# Designing a minibinder against a bacterial monooxygenase

The target was a bacterial monooxygenase.

Target sequence: MTTERVFMTDAVEYDAVGPIMRSGDIADAVIDAVAEDNPGRDVYVTDRGDYLHIHTLMDCRLTRASLERNLGRSYDLSMLEIEMPSFAGRMQTSDKEYRWYLKS

Starting binder sequence: SSLSKEERREYIFEMVDVSLIFMKDNLRDYLEEKARGEVDEETEEQFRRAALIVKEGMIELLRENGLEERIEEVENNMRWILQ

This is the structural model for those sequences.
């Protein structure tokens, strides 16, 4: 029996959460910001050319402060929706952070 | 690295499949929380916002890659989730 679920990382396909981003300067900064915002968690990046999967296990935070620091300019987090066509996990948003997590 | 046309098609369909599975799982969790009285206005708004982002994102992925044949399926599934 072949499952139709597909995980796009080398990490175990269960429990990986986080954004799927269009490749570019925003996604590059998100990689660094996620590393800073999720201490103690490995950050998995799968490069599929035009799209990057940027995931951690169970819980992935991305703060505005870390993203702006890595971009070198201010950035309204709501603009992330233009650069993030999908994500894994349950998403919670605010002006100050986005978070992807498993509820179970 | 670059993907062949067929590899890109498979990848985009896989992303859509996984996104729909995650949203259905998220809906199940949300409805269980709601049944337990744990959903306030903010939680409901966050769920709707996440669902709209995924819906529009999946449709955009399909259009950008010339794979419009699955858009109706995405719309049908997301209409059920967003009602």
């Amino acid at each position: 029996m072949t499952t139709e679920r597909v995980f796009m990382t080398d990490a175990v396909e269960y429990d990986a959460v986080g954004p799927i981003m269009r490749s570019g300067d925003i996604a590059d900064a998100v990689i660094d910001a996620v590393a800073e915002d999720n201490p103690g968690r490995d950050v998995y990046v799968t490069d599929r050319g035009d799209y990057l999967h940027i995931h951690t296990l169970m819980d992935c935070r991305l703060t505005r402060a870390s993203l702006e620091r890595n971009l070198g300019r201010s950035y309204d987090l709501s603009m992330l929706e233009i650069e993030m066509p999908s994500f894994a996990g349950r998403m919670q948003t605010s002006d100050k952070e986005y978070r992807w997590y498993l509820k179970s | 690295s670059s993907l062949s046309k067929e590899e890109r098609r498979e990848y985009i369909f896989e992303m859509v499949d996984v996104s729909l599975i995650f949203m259905k799982d998220n809906l199940r969790d949300y409805l269980e929380e709601k049944a337990r009285g744990e959903v306030d206005e903010e939680t409901e708004e966050q769920f709707r916002r996440a669902a709209l982002i995924v819906k529009e994102g999946m449709i955009e992925l399909l259009r950008e890659n010339g794979l419009e044949e699955r858009i109706e399926e995405v719309e049908n599934n997301m209409r059920w989730i967003l009602q």

All structures and outcomes described here were computed predictions, plausible but unverified by measurement.

## The middle of the interface and its margins

In round 1, A50D, when placed in the starting design, shifted predicted binding very unfavorably. A50, on the binder's second helix, had rested against target M91, and with aspartate there the binder could not be placed reliably on the target. A carboxylate gives up favorable interactions with water when it is buried, and a neighboring methionine probably offered little in return. The starting sequence remained the working design.

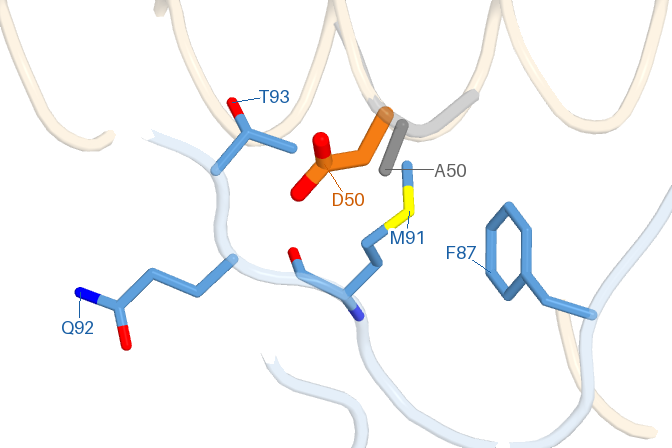
A50D overlaid on the earlier design's pose near target F87, M91, Q92 and T93, with the old side chain in gray, the new one in orange and target residues in blue. Only one of the repeated predictions is pictured each time, with dashes for its possible hydrogen bonds; some don't hold up in repeat predictions, and the text doesn't count them.

In round 2, owing to V18D and M58L, the modelled complex strengthened greatly. On the binder's first helix, V18 had grazed target V6, whereas D18 made no lasting contact. On the second helix, M58 had brushed target P85, and L58 lightly touched both P85 and S86. These faint contacts did not explain so large a gain, and neither mutation could be credited alone. Both entered the working design.

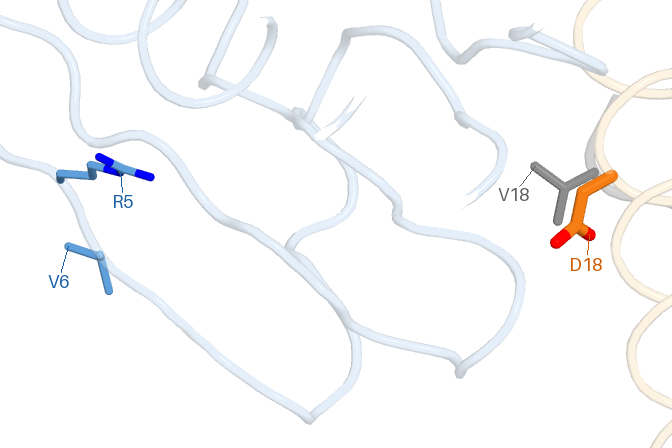
V18D on the binder, shown with target R5 and V6.

In round 3, I12R with I53K seemed to diminish predicted affinity sharply. Binder I12 had lain against target Y51, and binder I53 against target E81 and M91, but the variant had no dependable bound arrangement. Each mutation put a long, charged side chain where a hydrocarbon had fitted. Lysine might in principle have paired with E81, yet the loss of nonpolar packing at one or both sites presumably mattered more. The pair was dropped.

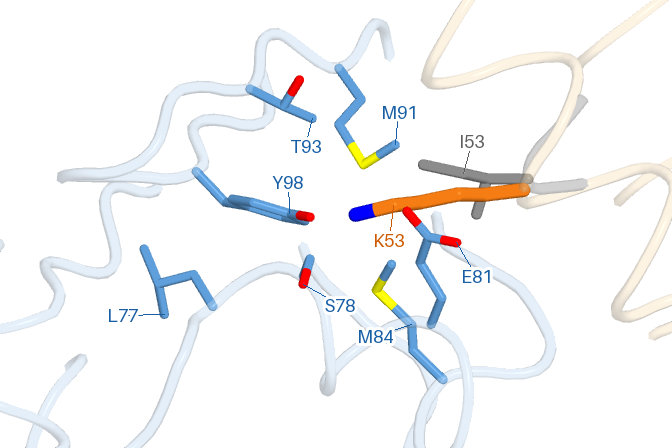
I53K overlaid on the earlier design's pose, among target residues including E81, M84, M91 and Y98.

Round 4 introduced Y30F and I53N, and what came out was a steep decline in computed binding. Binder Y30 had only skimmed target R90, while I53 had been seated against target E81 and M91. After the change, no convincing complex formed in the model. Losing the isoleucine looked the likelier cause, although this round could not separate the mutations. Neither was kept.

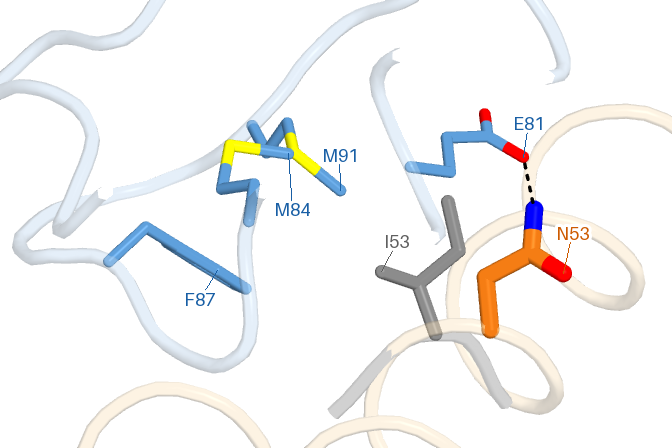
I53N on the binder, shown with target E81, M84, F87 and M91.

## The charged and polar contacts around target R90, K103, R22 and T93

In round 5, E33Y, when placed in the working design, moved predicted binding strongly in the unfavorable direction. E33, on the binder's first helix, had formed a salt bridge with target R90 and leaned on target K103, and tyrosine held on to neither. Binder D29 took up a salt bridge with R90 and binder F22 reached target G89. However, binder N26 lost its hydrogen bond to the G89 backbone, and binder A50 lost contact with target M91. This basic patch apparently suited a carboxylate much better than a neutral ring, and E33 stayed.

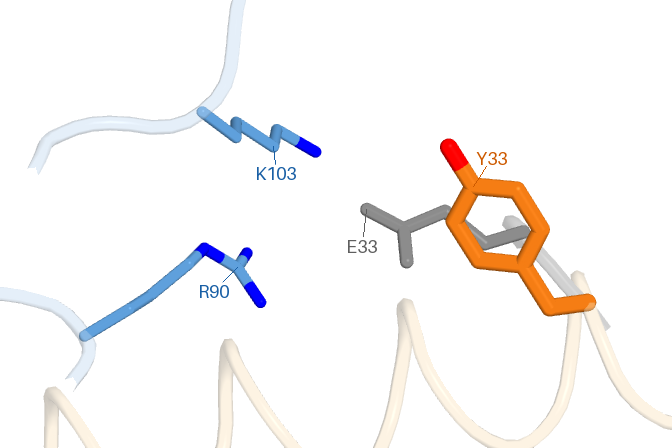
E33Y on the binder, shown with target R90 and K103.

In round 6, with E60R, the modelled complex stayed about as strong as before. Binder E60 had formed a salt bridge with target R22 at the start, but in the working design it hardly reached that residue. Arginine instead donated a hydrogen bond to the backbone of target E81, and binder M15 gained contact with target P85. Tolerance of a full charge reversal suggested that little depended on the acid at position 60. The mutation was not carried forward.

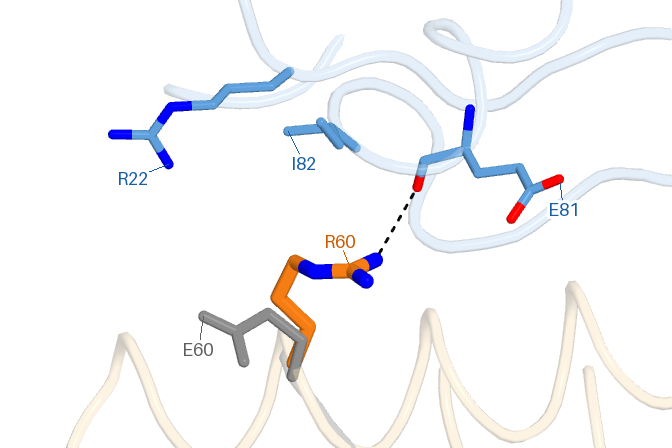
E60R on the binder, shown with target R22, E81 and I82.

In round 7, E33D with V54I appeared to lower computed affinity greatly. The shorter D33 formed a salt bridge with target K103 but lacked the one E33 had made with target R90. Binder D29 again paired with R90, and at target G89 the binder gained the F22 contact and lost the N26 hydrogen bond. Binder I54 lay against target F87, as valine had. Either the shorter reach of the acid or crowding by the larger isoleucine could have been responsible, and both mutations were discarded.

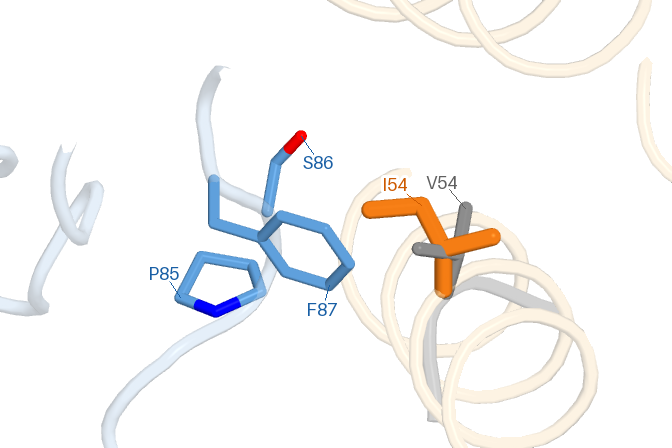
V54I on the binder, shown with target P85, S86 and F87.

Round 8 brought in Q46R and E60D, and the result was a large decline in predicted binding. Binder Q46 had fitted against target Q92 and T93, hydrogen bonding to both the backbone and the side chain of T93, while E60 had been marginal at target R22. The variant's position on the target was uncertain. A glutamine amide can both donate and accept hydrogen bonds, whereas the arginine side chain only donates. That made Q46R the more plausible cause, though it was never tested alone. The working design was unchanged.

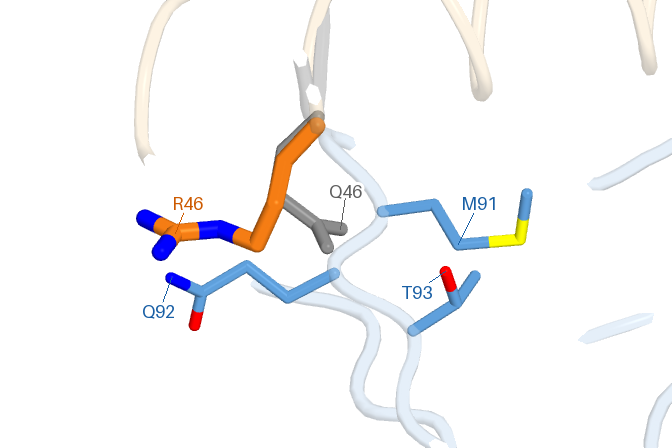
Q46R overlaid on the earlier design's pose, beside target M91, Q92 and T93.

In round 9, placing D29R in the working design shifted expected binding far for the worse. Binder D29 had sat against target K103, and with arginine no trustworthy binding mode emerged. The new positive charge was probably repelled by K103 and nearby target R90. The aspartate was retained.

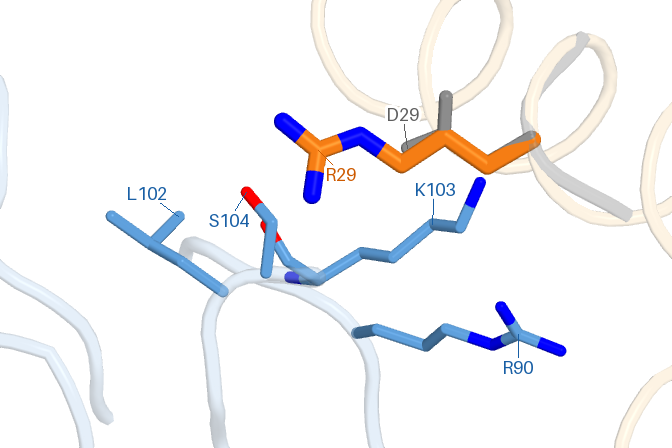
D29R overlaid on the earlier design's pose, beside target R90, L102, K103 and S104.

## The second helix and its neighbors, from target Y51 to M91

In round 10, owing to I12V and N65Y, the predicted complex weakened severely. Both binder positions had engaged target Y51, I12 by packing and N65 by a hydrogen bond. The smaller V12 no longer made steady contact, while Y65 lay against Y51 and hydrogen bonded to target D50 instead. Farther away, binder I53 came off target M91. The new tyrosine contacts evidently did not offset the losses, though each mutation's share was unknown. Both were set aside.

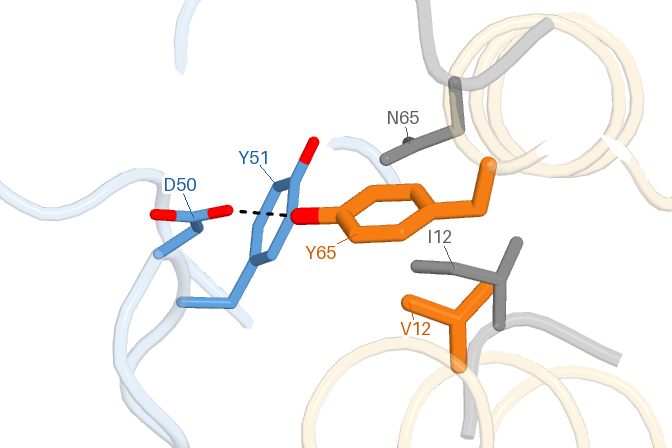
N65Y and I12V on the binder, shown with target D50 and Y51.

In round 11, A50K with R70K seemed to cut modelled affinity heavily. Position 70, on the binder's third helix, had no stable contact before or after. Binder K50 touched target T93 as well as M91, but the binder moved on the target. Although its D29 gained packing and a salt bridge with target R90, its Q46 lost contact with target Q92 and the hydrogen bonds to T93. Together with round 1, this suggested that position 50 needed a small, uncharged side chain. Neither mutation was adopted.

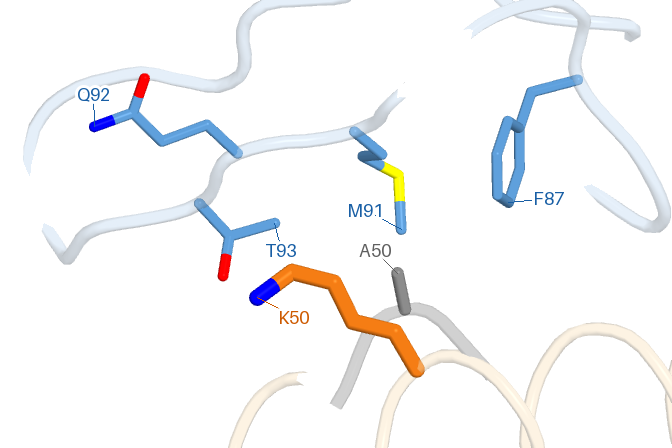
A50K on the binder, shown with target F87, M91, Q92 and T93.

Round 12 introduced L58F, and what followed was a large drop in predicted binding. Like leucine, phenylalanine only grazed target P85 and S86, so the contacts offered no explanation. The rigid ring may have fitted poorly among the binder's own helices. L58 stayed.

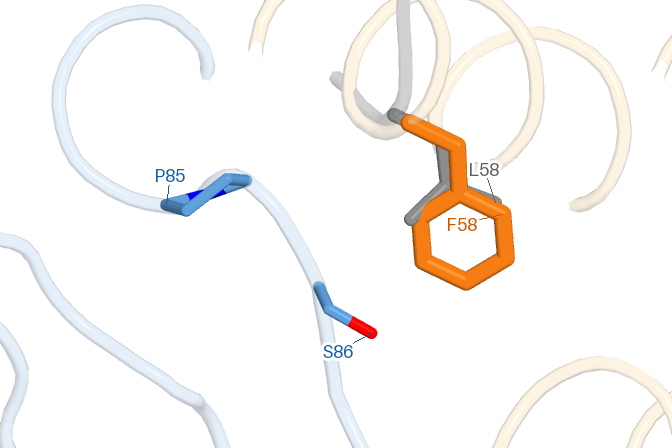
L58F on the binder, shown with target P85 and S86.

In round 13, R36P and E60S, when placed in the working design, shifted computed binding very unfavorably. Proline removed a close approach between the positive charges of binder R36 and target K103, and binder S60 hydrogen bonded to target R22. Binder F22 gained contact with target G89, but binder N26 lost its bond there, and binder Q46 lost its packing against target T93. Proline lacks the backbone hydrogen that a helix uses for bonding, so distortion of the first helix may have outweighed any electrostatic relief. A cost from E60S could not be excluded, and the pair was dropped.

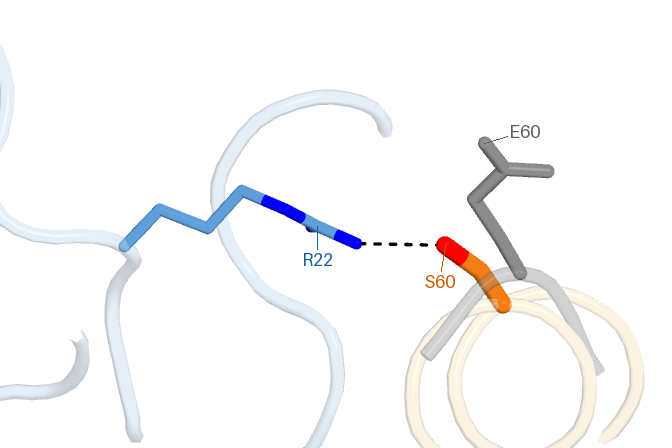
E60S on the binder, shown with target R22.

In round 14, owing to E33D and R49L, the modelled complex became much weaker. Binder R49 had formed a salt bridge with target E81 and hydrogen bonds with target T93 and Y98. Leucine, which has no polar side-chain atoms, merely brushed E81 and T93. Binder D33 again paired with target K103 and not R90, the changes at target G89 recurred, and binder Q46 lost its packing on target Q92 and T93. Losing the arginine's network was probably costly, but E33D had also been part of the decline in round 7. Neither was kept.

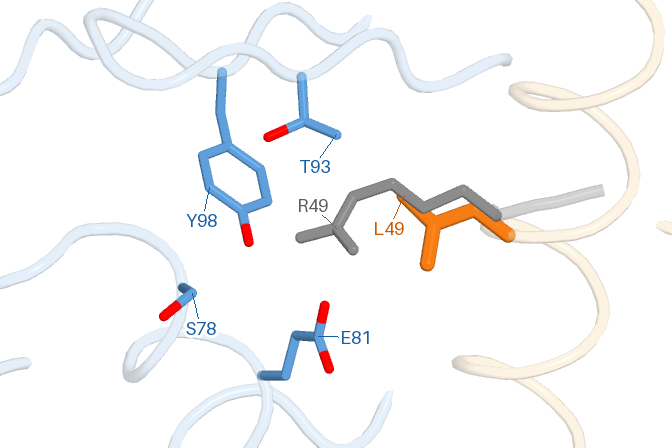
R49L on the binder, shown with target S78, E81, T93 and Y98.

In round 15, I53N alone appeared to diminish predicted affinity drastically. Where isoleucine had nestled against target E81 and M91, asparagine left the binder without a well-defined placement. This mutation was therefore enough to produce a decline like that of round 4 without Y30F. It also agreed with the lysine variant of round 3 in pointing to a need for a nonpolar side chain. I53 remained.

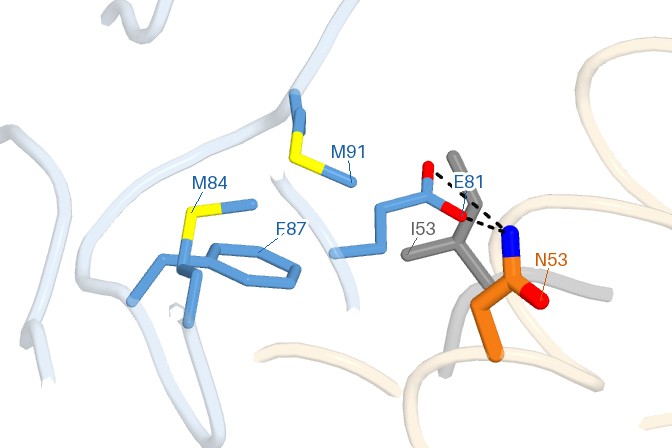
The single mutation I53N, shown with target E81, M84, F87 and M91.

## The first helix along the target's strands

Round 16 introduced F22N, and what resulted was a large improvement in predicted binding. Binder F22 had simply rested on target A88. Asparagine kept that contact, added one with target G89, and hydrogen bonded to the backbone of target F87 and G89. Binder M23 also settled against F87. The target's backbone here apparently offered polar groups that a small amide could satisfy and a phenyl ring could not. Asparagine thus had opposite effects at positions 22 and 53, most likely because of the surfaces it faced. F22N joined the working design.

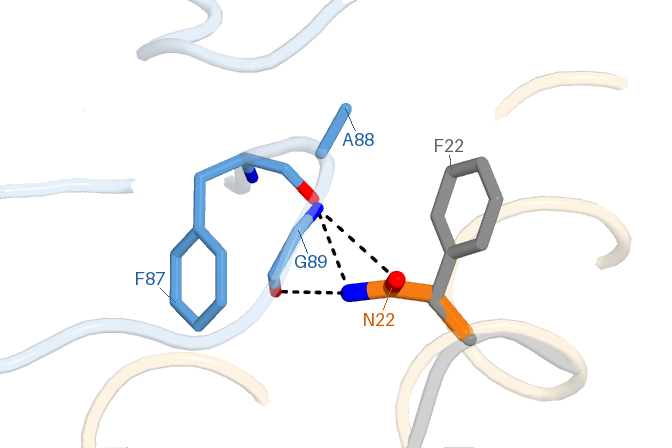
F22N on the binder, shown with target F87, A88 and G89.

In round 17, Y11L and N26A, when placed in the new working design, shifted predicted binding unfavorably, though less severely than the earlier losses. Binder L11 still touched target R48 but lacked the tyrosine's hydrogen bond to target H53. Likewise, binder A26 still touched target R90 but could not bond to the backbone of target G89. Binder M23 also slipped off target F87. Packing alone seemed a poor substitute for packing with hydrogen bonds, although the cost could not be divided between the mutations. Both were rejected.

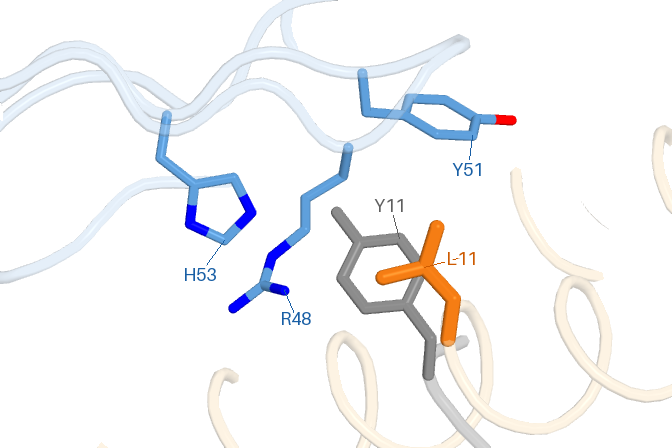
Y11L on the binder, shown with target R48, Y51 and H53.

## The whole interface

The best design carried V18D, F22N and M58L, and its predicted binding was far better than that of the start.

Final binder sequence: SSLSKEERREYIFEMVDDSLINMKDNLRDYLEEKARGEVDEETEEQFRRAALIVKEGLIELLRENGLEERIEEVENNMRWILQ

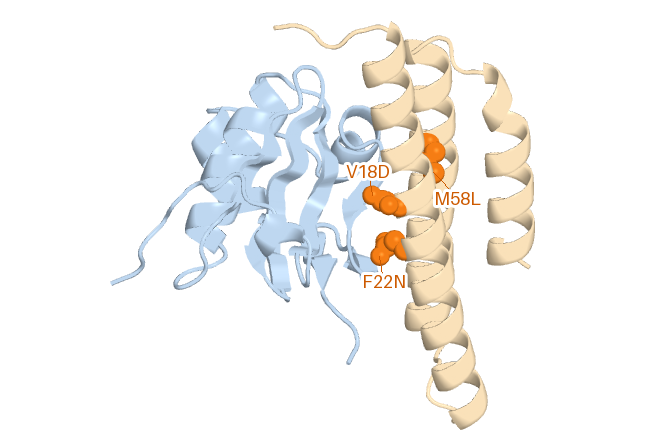
The final complex, with the target in pale blue, the binder in pale orange and the side chains changed by V18D, F22N and M58L as orange spheres.

The predictions favored a compact nonpolar center, with a small A50 and a hydrophobic I53 on the binder facing target M91, and binder M23 and V54 against target F87. Around it they favored amides able to bond to the target's backbone. The clearest case was binder N22 at target F87 and G89, with less direct support for binder N26 at G89 and binder Q46 at target T93.

Farther out, they favored complementary charges: acids at binder positions 29 and 33, preferably glutamate at 33, toward target R90 and K103, and arginine at binder position 49 toward target E81. At the other end, the best design kept binder I12 and N65 on target Y51 and the hydrogen bond from binder Y11 to target H53. Its salt bridges from binder R8 to target D50 and from binder E64 to target R22 went untested. Binder D18 and L58 were favored as a pair, for reasons the contacts did not reveal.

On the binder, the predictions argued against charge or bulk at position 50, polar side chains at 53, positive charge at 29, and the aromatic rings tried at 22, 33 and 58. More tentatively, they also disfavored proline in the first helix.